Editing a nanobody against a Planctomycetota helix-turn-helix protein

The target is a helix-turn-helix protein from Planctomycetota, or possibly one domain of it: MENSRRFSDQIRDAVNASGMSRYALCKAIGLNQGAMSRFMSGKGGMSLENLDRLAELLGLSIVTKPNDEGSE

The starting binder is a nanobody (VHH): QVQLVESGGGLVQAGGSLRLSCAASGFIDSIRAMYWYRQAPGKEREWVAAINTSSGTIRYADSVKGRFTISRDNAKNTVYLQMNSLKPEDTAVYYCNVRAQLSPSLPQFYWGQGTQVTVSA

Computed backbone of the complex, before any changes:
């Protein structure tokens, strides 16, 4: 697996690591499959609304932890 | 580091109901989402339902909407799948799956052993 350096790459990693197909993910959150495909290939972005839904489905959260106790 | 045990499967007539349970143990506070999947003989495993452990947001596959309900207990270590109006096409091994966040950059997925659901015509 590629090193997850950017926020968008970390989202892509989470999608790839999930047990859900991209079709199932898209149906679950109401995201167009073409839009998902463009996002996963780096050719398009994702709206914050769709990102919220995807993060909730995959159980993702944002952390800002350079040296904090909250990073494990 | 998270262990999952499913129960509640069995044989039921079409139109009937079953309630599946999935008990989690180990580092359960690390669980961020819980899922049900199923796999019928000769078919690919398919996602059925999801629940986010923080927000409580719930999603279902189209094939089960209105018939199945996912829920969690107050202790947060057991997830349920209430299955109503069962059809023969719901026959499958049902699997519990969770996403755990044990470190900021390393998501972990854990699977149960599965429980058989058989719906007779």
């Amino acid at each position: 697996m590629e090193n997850s350096r950017r926020f968008s790459d970390q989202i892509r990693d989470a999608v790839n690591a999930s047990g859900m197909s991209r079709y199932a993910l898209c149906k679950a959150i109401g995201l167009n499959q073409g839009a998902m495909s463009r996002f996963m290939s780096g050719k398009g972005g994702m709206s914050l609304e769709n990102l919220d839904r995807l993060a909730e489905l995959l159980g993702l959260s944002i952390v800002t932890k350079p040296n904090d106790e909250g990073s494990e | 580091q998270v262990q999952l045990v499913e129960s509640g499967g069995g044989l039921v007539q079409a139109g009937g109901s079953l309630r599946l349970s999935c008990a989690a143990s180990g580092f359960i506070d690390s669980i961020r989402a819980m899922y049900w999947y199923r796999q019928a003989p000769g078919k690919e495993r398919e996602w059925v339902a999801a629940i986010n452990t923080s927000s409580g947001t719930i999603r279902y596959a189209d094939s089960v909407k209105g018939r199945f309900t996912i829920s969690r207990d107050n202790a947060k270590n057991t997830v349920y799948l209430q299955m109503n109006s069962l059809k023969p096409e719901d026959t499958a091994v049902y699997y519990c799956n969770v996403r755990a966040q044990l470190s900021p950059s390393l998501p972990q997925f854990y699977w149960g052993q599965g429980t058989q659901v058989t719906v007779s015509a």

Residues are numbered sequentially along each chain, not by an antibody scheme. Every structure and binding outcome here is predicted, not measured.

The site brings together two stretches of the target. One, Glu56 to Leu60, runs from a helix into a loop and offers its backbone for hydrogen bonds with the binder's Tyr35, Asn52 and Arg99, while binder Thr57 bonds to target Glu56. The other, Ala17 to Ala28, meets the binder's Phe109 and its framework residues Tyr37, Trp47 and Asp62. Each variant is built on the best design so far, the incumbent, and compared with it.

The first variant, p.Ser55Asp in CDR2, is predicted to bind far worse than the starting design. The serine only grazes target Glu56, and with aspartate no reliable complex emerges. Repulsion between neighbouring carboxylates is a likely reason.

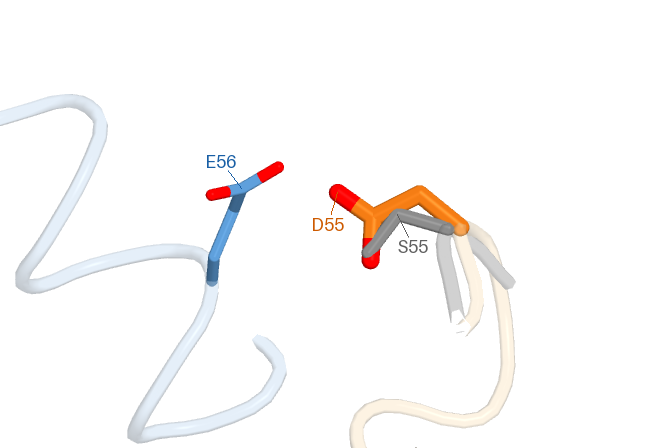
The p.Ser55Asp edit, laid onto the earlier pose beside target Glu56, with the old side chain gray, the new one orange and the target's residues blue. Throughout, dashed lines are the polar contacts of just the one model drawn; a bond that most other predictions lack is treated as absent in the text.

As a result of p.Arg59Leu + p.Arg99Pro, predicted affinity drops sharply. In CDR2, Arg59 rests against target Leu57, close to the like charge of target Arg53. In CDR3, Arg99 hydrogen-bonds to the backbone of target Leu58 and Gly59 and lies against Gly59 and Leu60. The variant cannot be placed with confidence, and neither edit can be blamed alone.

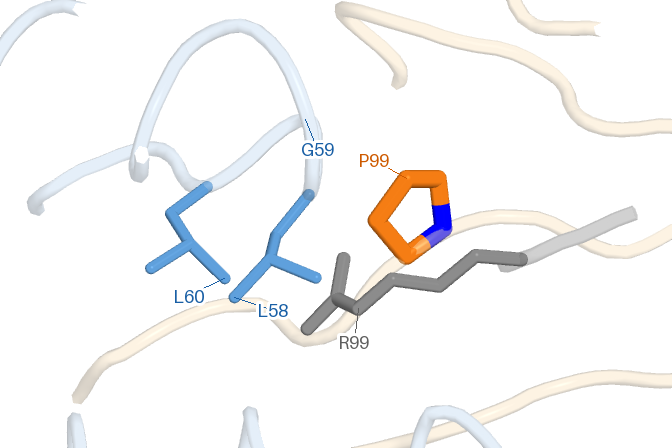
The p.Arg99Pro edit with target Leu58, Gly59 and Leu60.

After p.Arg99Phe, the binder is expected to hold the target much more loosely than the incumbent does. A phenyl ring cannot make the arginine's hydrogen bonds, and the model finds no convincing arrangement. Perhaps the interface, as it stands, cannot spare them.

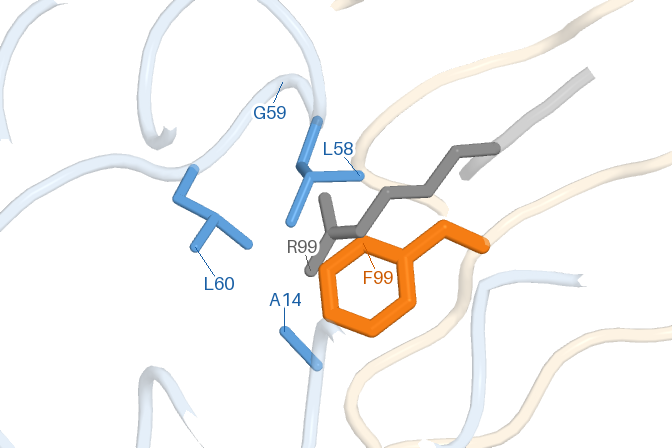
The p.Arg99Phe edit with target Ala14, Leu58, Gly59 and Leu60.

In silico, p.Thr57His should lower affinity greatly. This CDR2 threonine both hydrogen-bonds to target Glu56 and nestles against it, whereas histidine leaves the binding mode unresolved. The ring may be too bulky for a spot that suits a small hydroxyl-bearing side chain.

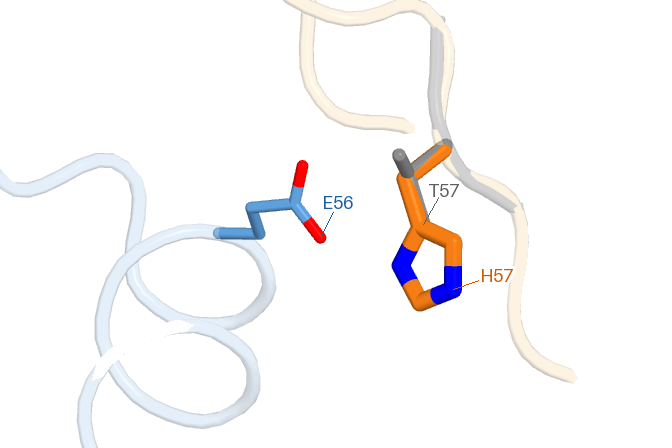
The p.Thr57His edit on the earlier pose, beside target Glu56.

Against the incumbent, p.Thr57Arg + p.Leu102Lys is computed to be far worse. Arginine might seem a natural partner for target Glu56, but it removes the threonine's short-range bond, and no dependable complex results. Leu102 in CDR3 has no consistent contact to lose, which casts suspicion on binder position 57 without isolating it.

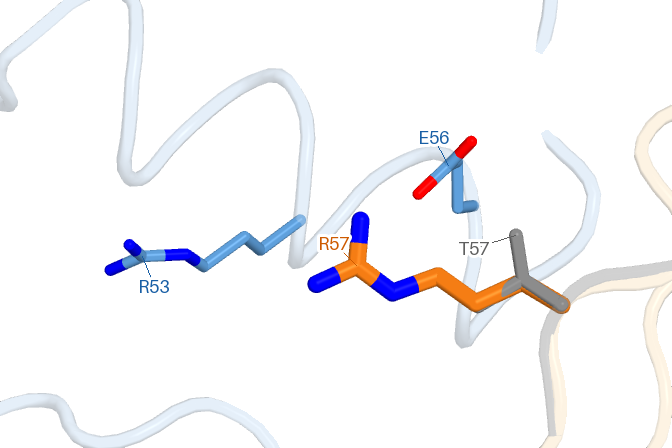
The p.Thr57Arg edit on the earlier pose, with target Arg53 and Glu56.

With p.Tyr35Asp in CDR1, modelled affinity falls steeply. The tyrosine hydrogen-bonds to the backbone of target Leu57, and without it the binder has no settled position. Aspartate is probably too short to reach, and it brings a charge toward a largely nonpolar patch.

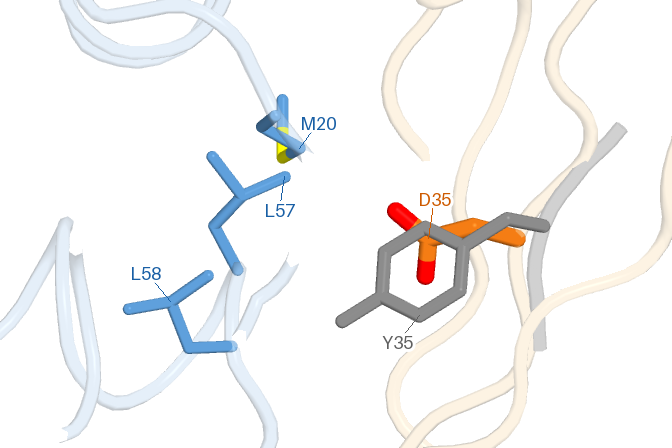
The p.Tyr35Asp edit with target Met20, Leu57 and Leu58.

After p.Tyr35Leu + p.Ser55Asp, the predicted grip is much looser than the incumbent's. Leucine cannot keep the bond to the backbone of target Leu57, and the aspartate again threatens to repel target Glu56. The complex is uncertain, but since the aspartate is damaging by itself, we learn little about leucine.

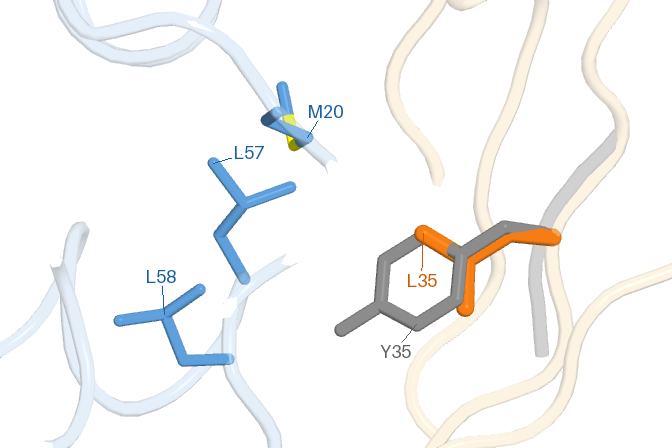
The p.Tyr35Leu edit on the earlier pose, with target Met20, Leu57 and Leu58.

By computation, p.Ala33Val + p.Phe109Tyr should raise affinity greatly. In CDR1, Ala33 only skims target Leu57, Leu58 and Gly59, while valine sits against Leu58, plausibly filling a small hydrophobic gap. In CDR3, Tyr109 covers target Ala17 and Ser18 as the phenylalanine does. This comparison cannot divide the credit, and both edits go forward in the new incumbent.

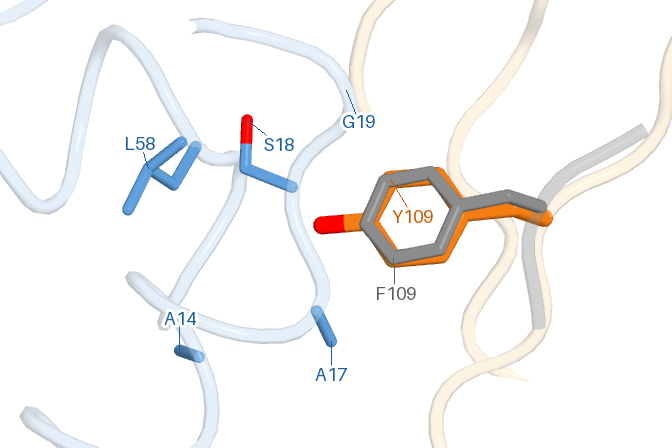
The p.Phe109Tyr edit with target Ala14, Ala17, Ser18, Gly19 and Leu58.

Set against that design, p.Arg59Val + p.Pro104Val is predicted to be far worse. Binder Arg59 leans on target Leu57, and Pro104 in CDR3 brushes target Val63. The variant yields no trustworthy placement. Valine may be too short to reach Leu57, or losing the proline may loosen the loop.

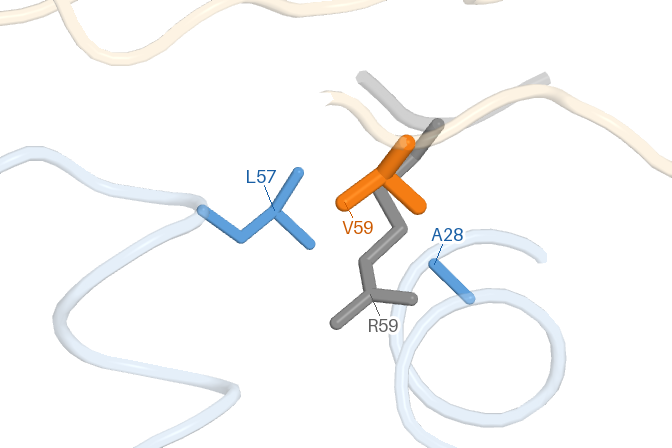
The p.Arg59Val edit with target Ala28 and Leu57.

As a result of p.Ser55His + p.Tyr109Leu, computed affinity decreases sharply. In the incumbent, Ser55 hydrogen-bonds to target Glu56, but histidine keeps no lasting contact. Leucine scarcely reaches target Ala17, Ser18 and Gly19. Elsewhere, binder Arg99 loses its hold on target Gly59, and binder Arg59 comes close to target Arg53. The disturbance thus spreads across the site, and either edit could be responsible.

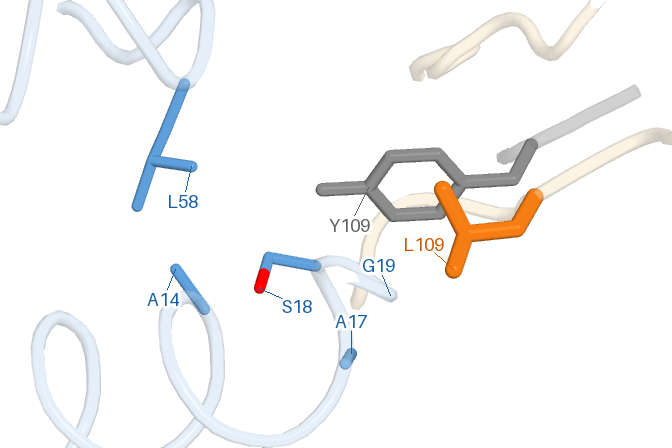
The p.Tyr109Leu edit with target Ala14, Ala17, Ser18, Gly19 and Leu58.

After p.Arg32Lys in CDR1, the binder is predicted to hold on about as tightly as the incumbent does. Lysine keeps the charge but only grazes target Gly59, where arginine makes fuller contact. Binder Val33 also slips off target Leu58, and binder Arg59 nears target Arg53, apparently at little cost. The incumbent stays.

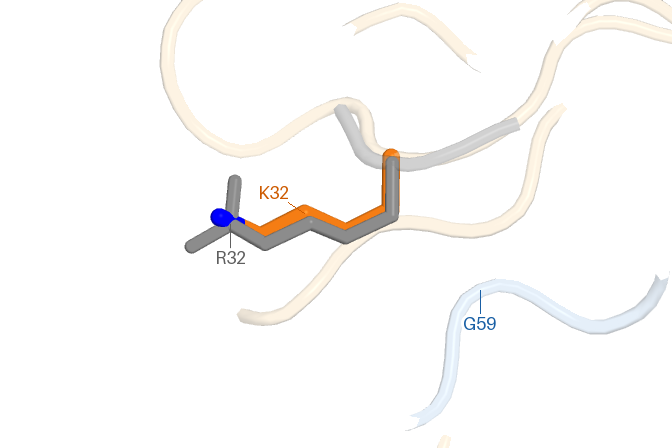
The p.Arg32Lys edit beside target Gly59.

In silico, p.Val33Pro should weaken binding severely. Valine sits against target Leu58, while proline gives no well-defined complex. Proline lacks an amide hydrogen and restricts the backbone, so it may distort the strand leading to binder Tyr35.

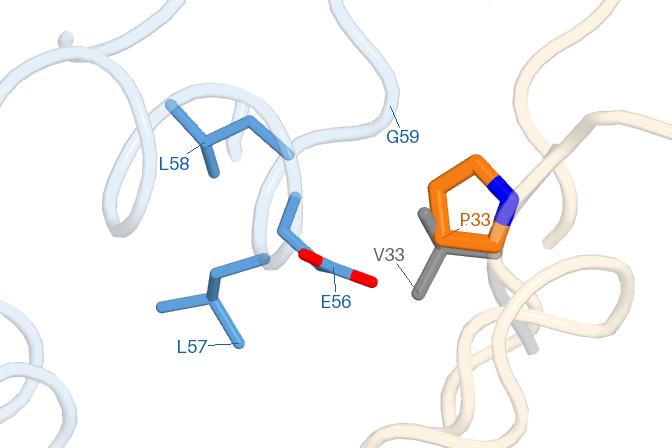
The p.Val33Pro edit with target Glu56, Leu57, Leu58 and Gly59.

Compared with the incumbent, p.Tyr35Val is modelled as far worse. Valine cannot hydrogen-bond to the backbone of target Leu57, and the binder's placement becomes unreliable. Together with the aspartate variant, this suggests that the position needs tyrosine's reach and hydroxyl, and that hydrophobicity alone will not do.

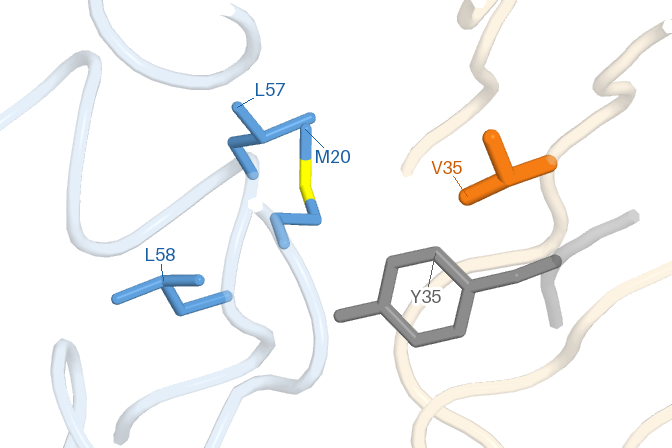
The p.Tyr35Val edit with target Met20, Leu57 and Leu58.

With p.Arg99Phe, now made alongside Val33 and Tyr109, predicted affinity increases. The ring gives up the hydrogen bonds to the backbone of target Leu58 and Gly59 but still lies against Gly59, whose lack of a side chain leaves a flat surface. These contacts do not explain why an edit so harmful in the starting design helps here. Possibly the improved interface can now afford to trade polar bonds for nonpolar cover. Phe99 is carried forward.

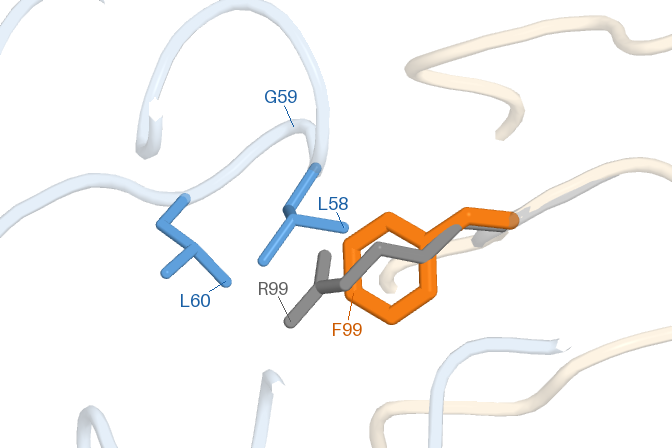
The p.Arg99Phe edit with target Leu58, Gly59 and Leu60.

After p.Asn52Lys in CDR2, the modelled hold is much looser than the incumbent's. Asparagine fits against target Glu56 and bonds to its backbone, whereas lysine produces no credible complex. Its charge should suit the glutamate, so excess length is the likelier problem.

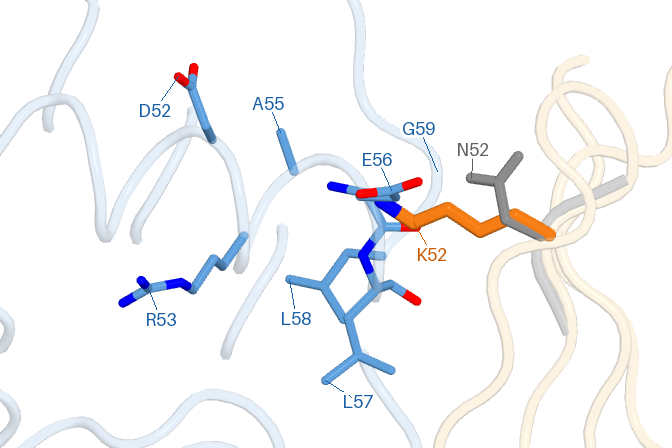
The p.Asn52Lys edit on the earlier pose, with target residues including Asp52, Arg53 and Glu56.

By computation, p.Tyr109Asp should lower affinity greatly. The tyrosine covers target Ala17 and Ser18, and with aspartate the complex is no longer well defined. A short, charged side chain presumably cannot replace the ring's surface.

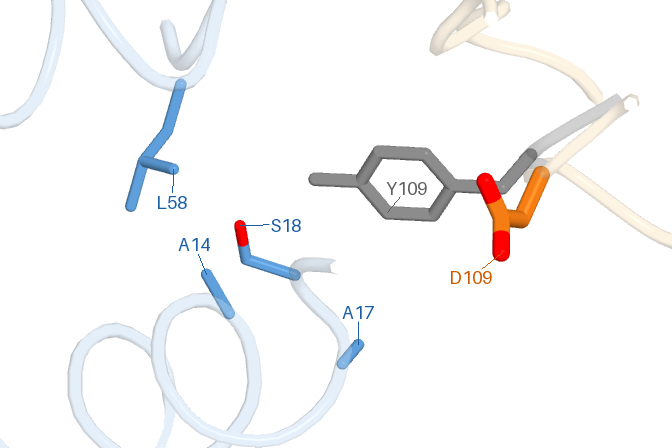
The p.Tyr109Asp edit on the earlier pose, with target Ala14, Ala17, Ser18 and Leu58.

Against the incumbent, p.Arg59Trp is predicted to bind better. In the incumbent, this arginine bonds to the backbone of target Ala28 and touches target Leu57. Tryptophan loses that bond but spreads across target Ala28, Glu56 and Leu57. The broad indole probably gains by burying surface on both stretches of the site at once. Trp59 is carried forward.

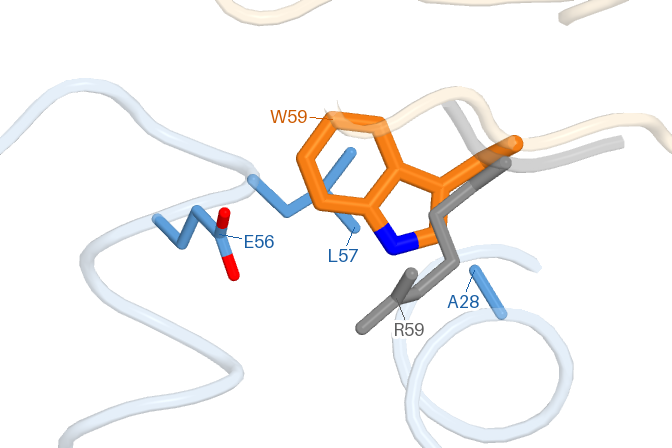
The p.Arg59Trp edit with target Ala28, Glu56 and Leu57.

As a result of p.Tyr109Phe, predicted affinity decreases. Phenylalanine keeps the contact with target Ala17 but loses Ser18. This reversion isolates the hydroxyl, which may help seat the ring, although no hydrogen bond to the target is evident. Tyr109 stays.

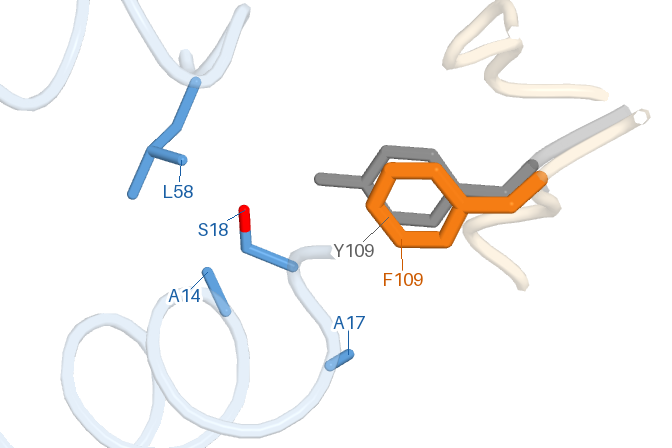
The p.Tyr109Phe edit with target Ala14, Ala17, Ser18 and Leu58.

The best design overall carries p.Ala33Val + p.Arg59Trp + p.Arg99Phe + p.Phe109Tyr. It has a confidently modelled interface and is predicted to bind far better than the start: QVQLVESGGGLVQAGGSLRLSCAASGFIDSIRVMYWYRQAPGKEREWVAAINTSSGTIWYADSVKGRFTISRDNAKNTVYLQMNSLKPEDTAVYYCNVFAQLSPSLPQYYWGQGTQVTVSA

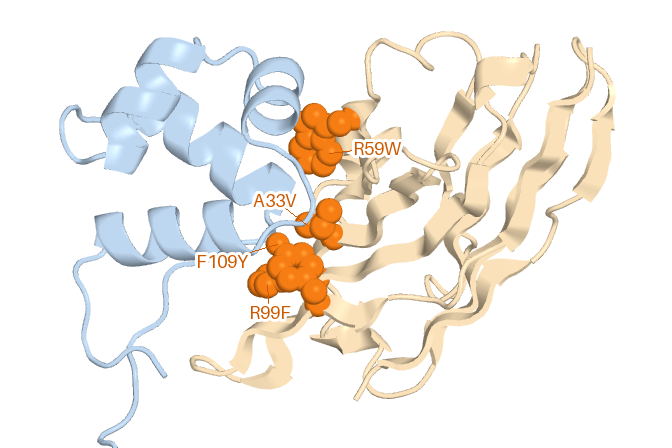
The final complex, target pale blue and binder pale orange, with side chains that differ from the start as orange spheres.

The predictions favor a binder with closely fitted hydrogen bonds surrounded by aromatic rings. Binder Tyr35 reaches the backbone of target Leu57, and the small, neutral Asn52, Ser55 and Thr57 gather around target Glu56. The preferred rings are Tyr109 over target Ala17 and Ser18, Trp59 across target Ala28, Glu56 and Leu57, and Phe99 on target Gly59, the last helping only once binder Val33 and Tyr109 are present. In the framework, untested by edits, Tyr37 and Trp47 lie against target Met20, and Asp62 forms a salt bridge with target Lys27. On the binder, the predictions argue against bulky or charged residues at positions 52, 55 and 57, shorter side chains at positions 35 and 109, and proline at position 33.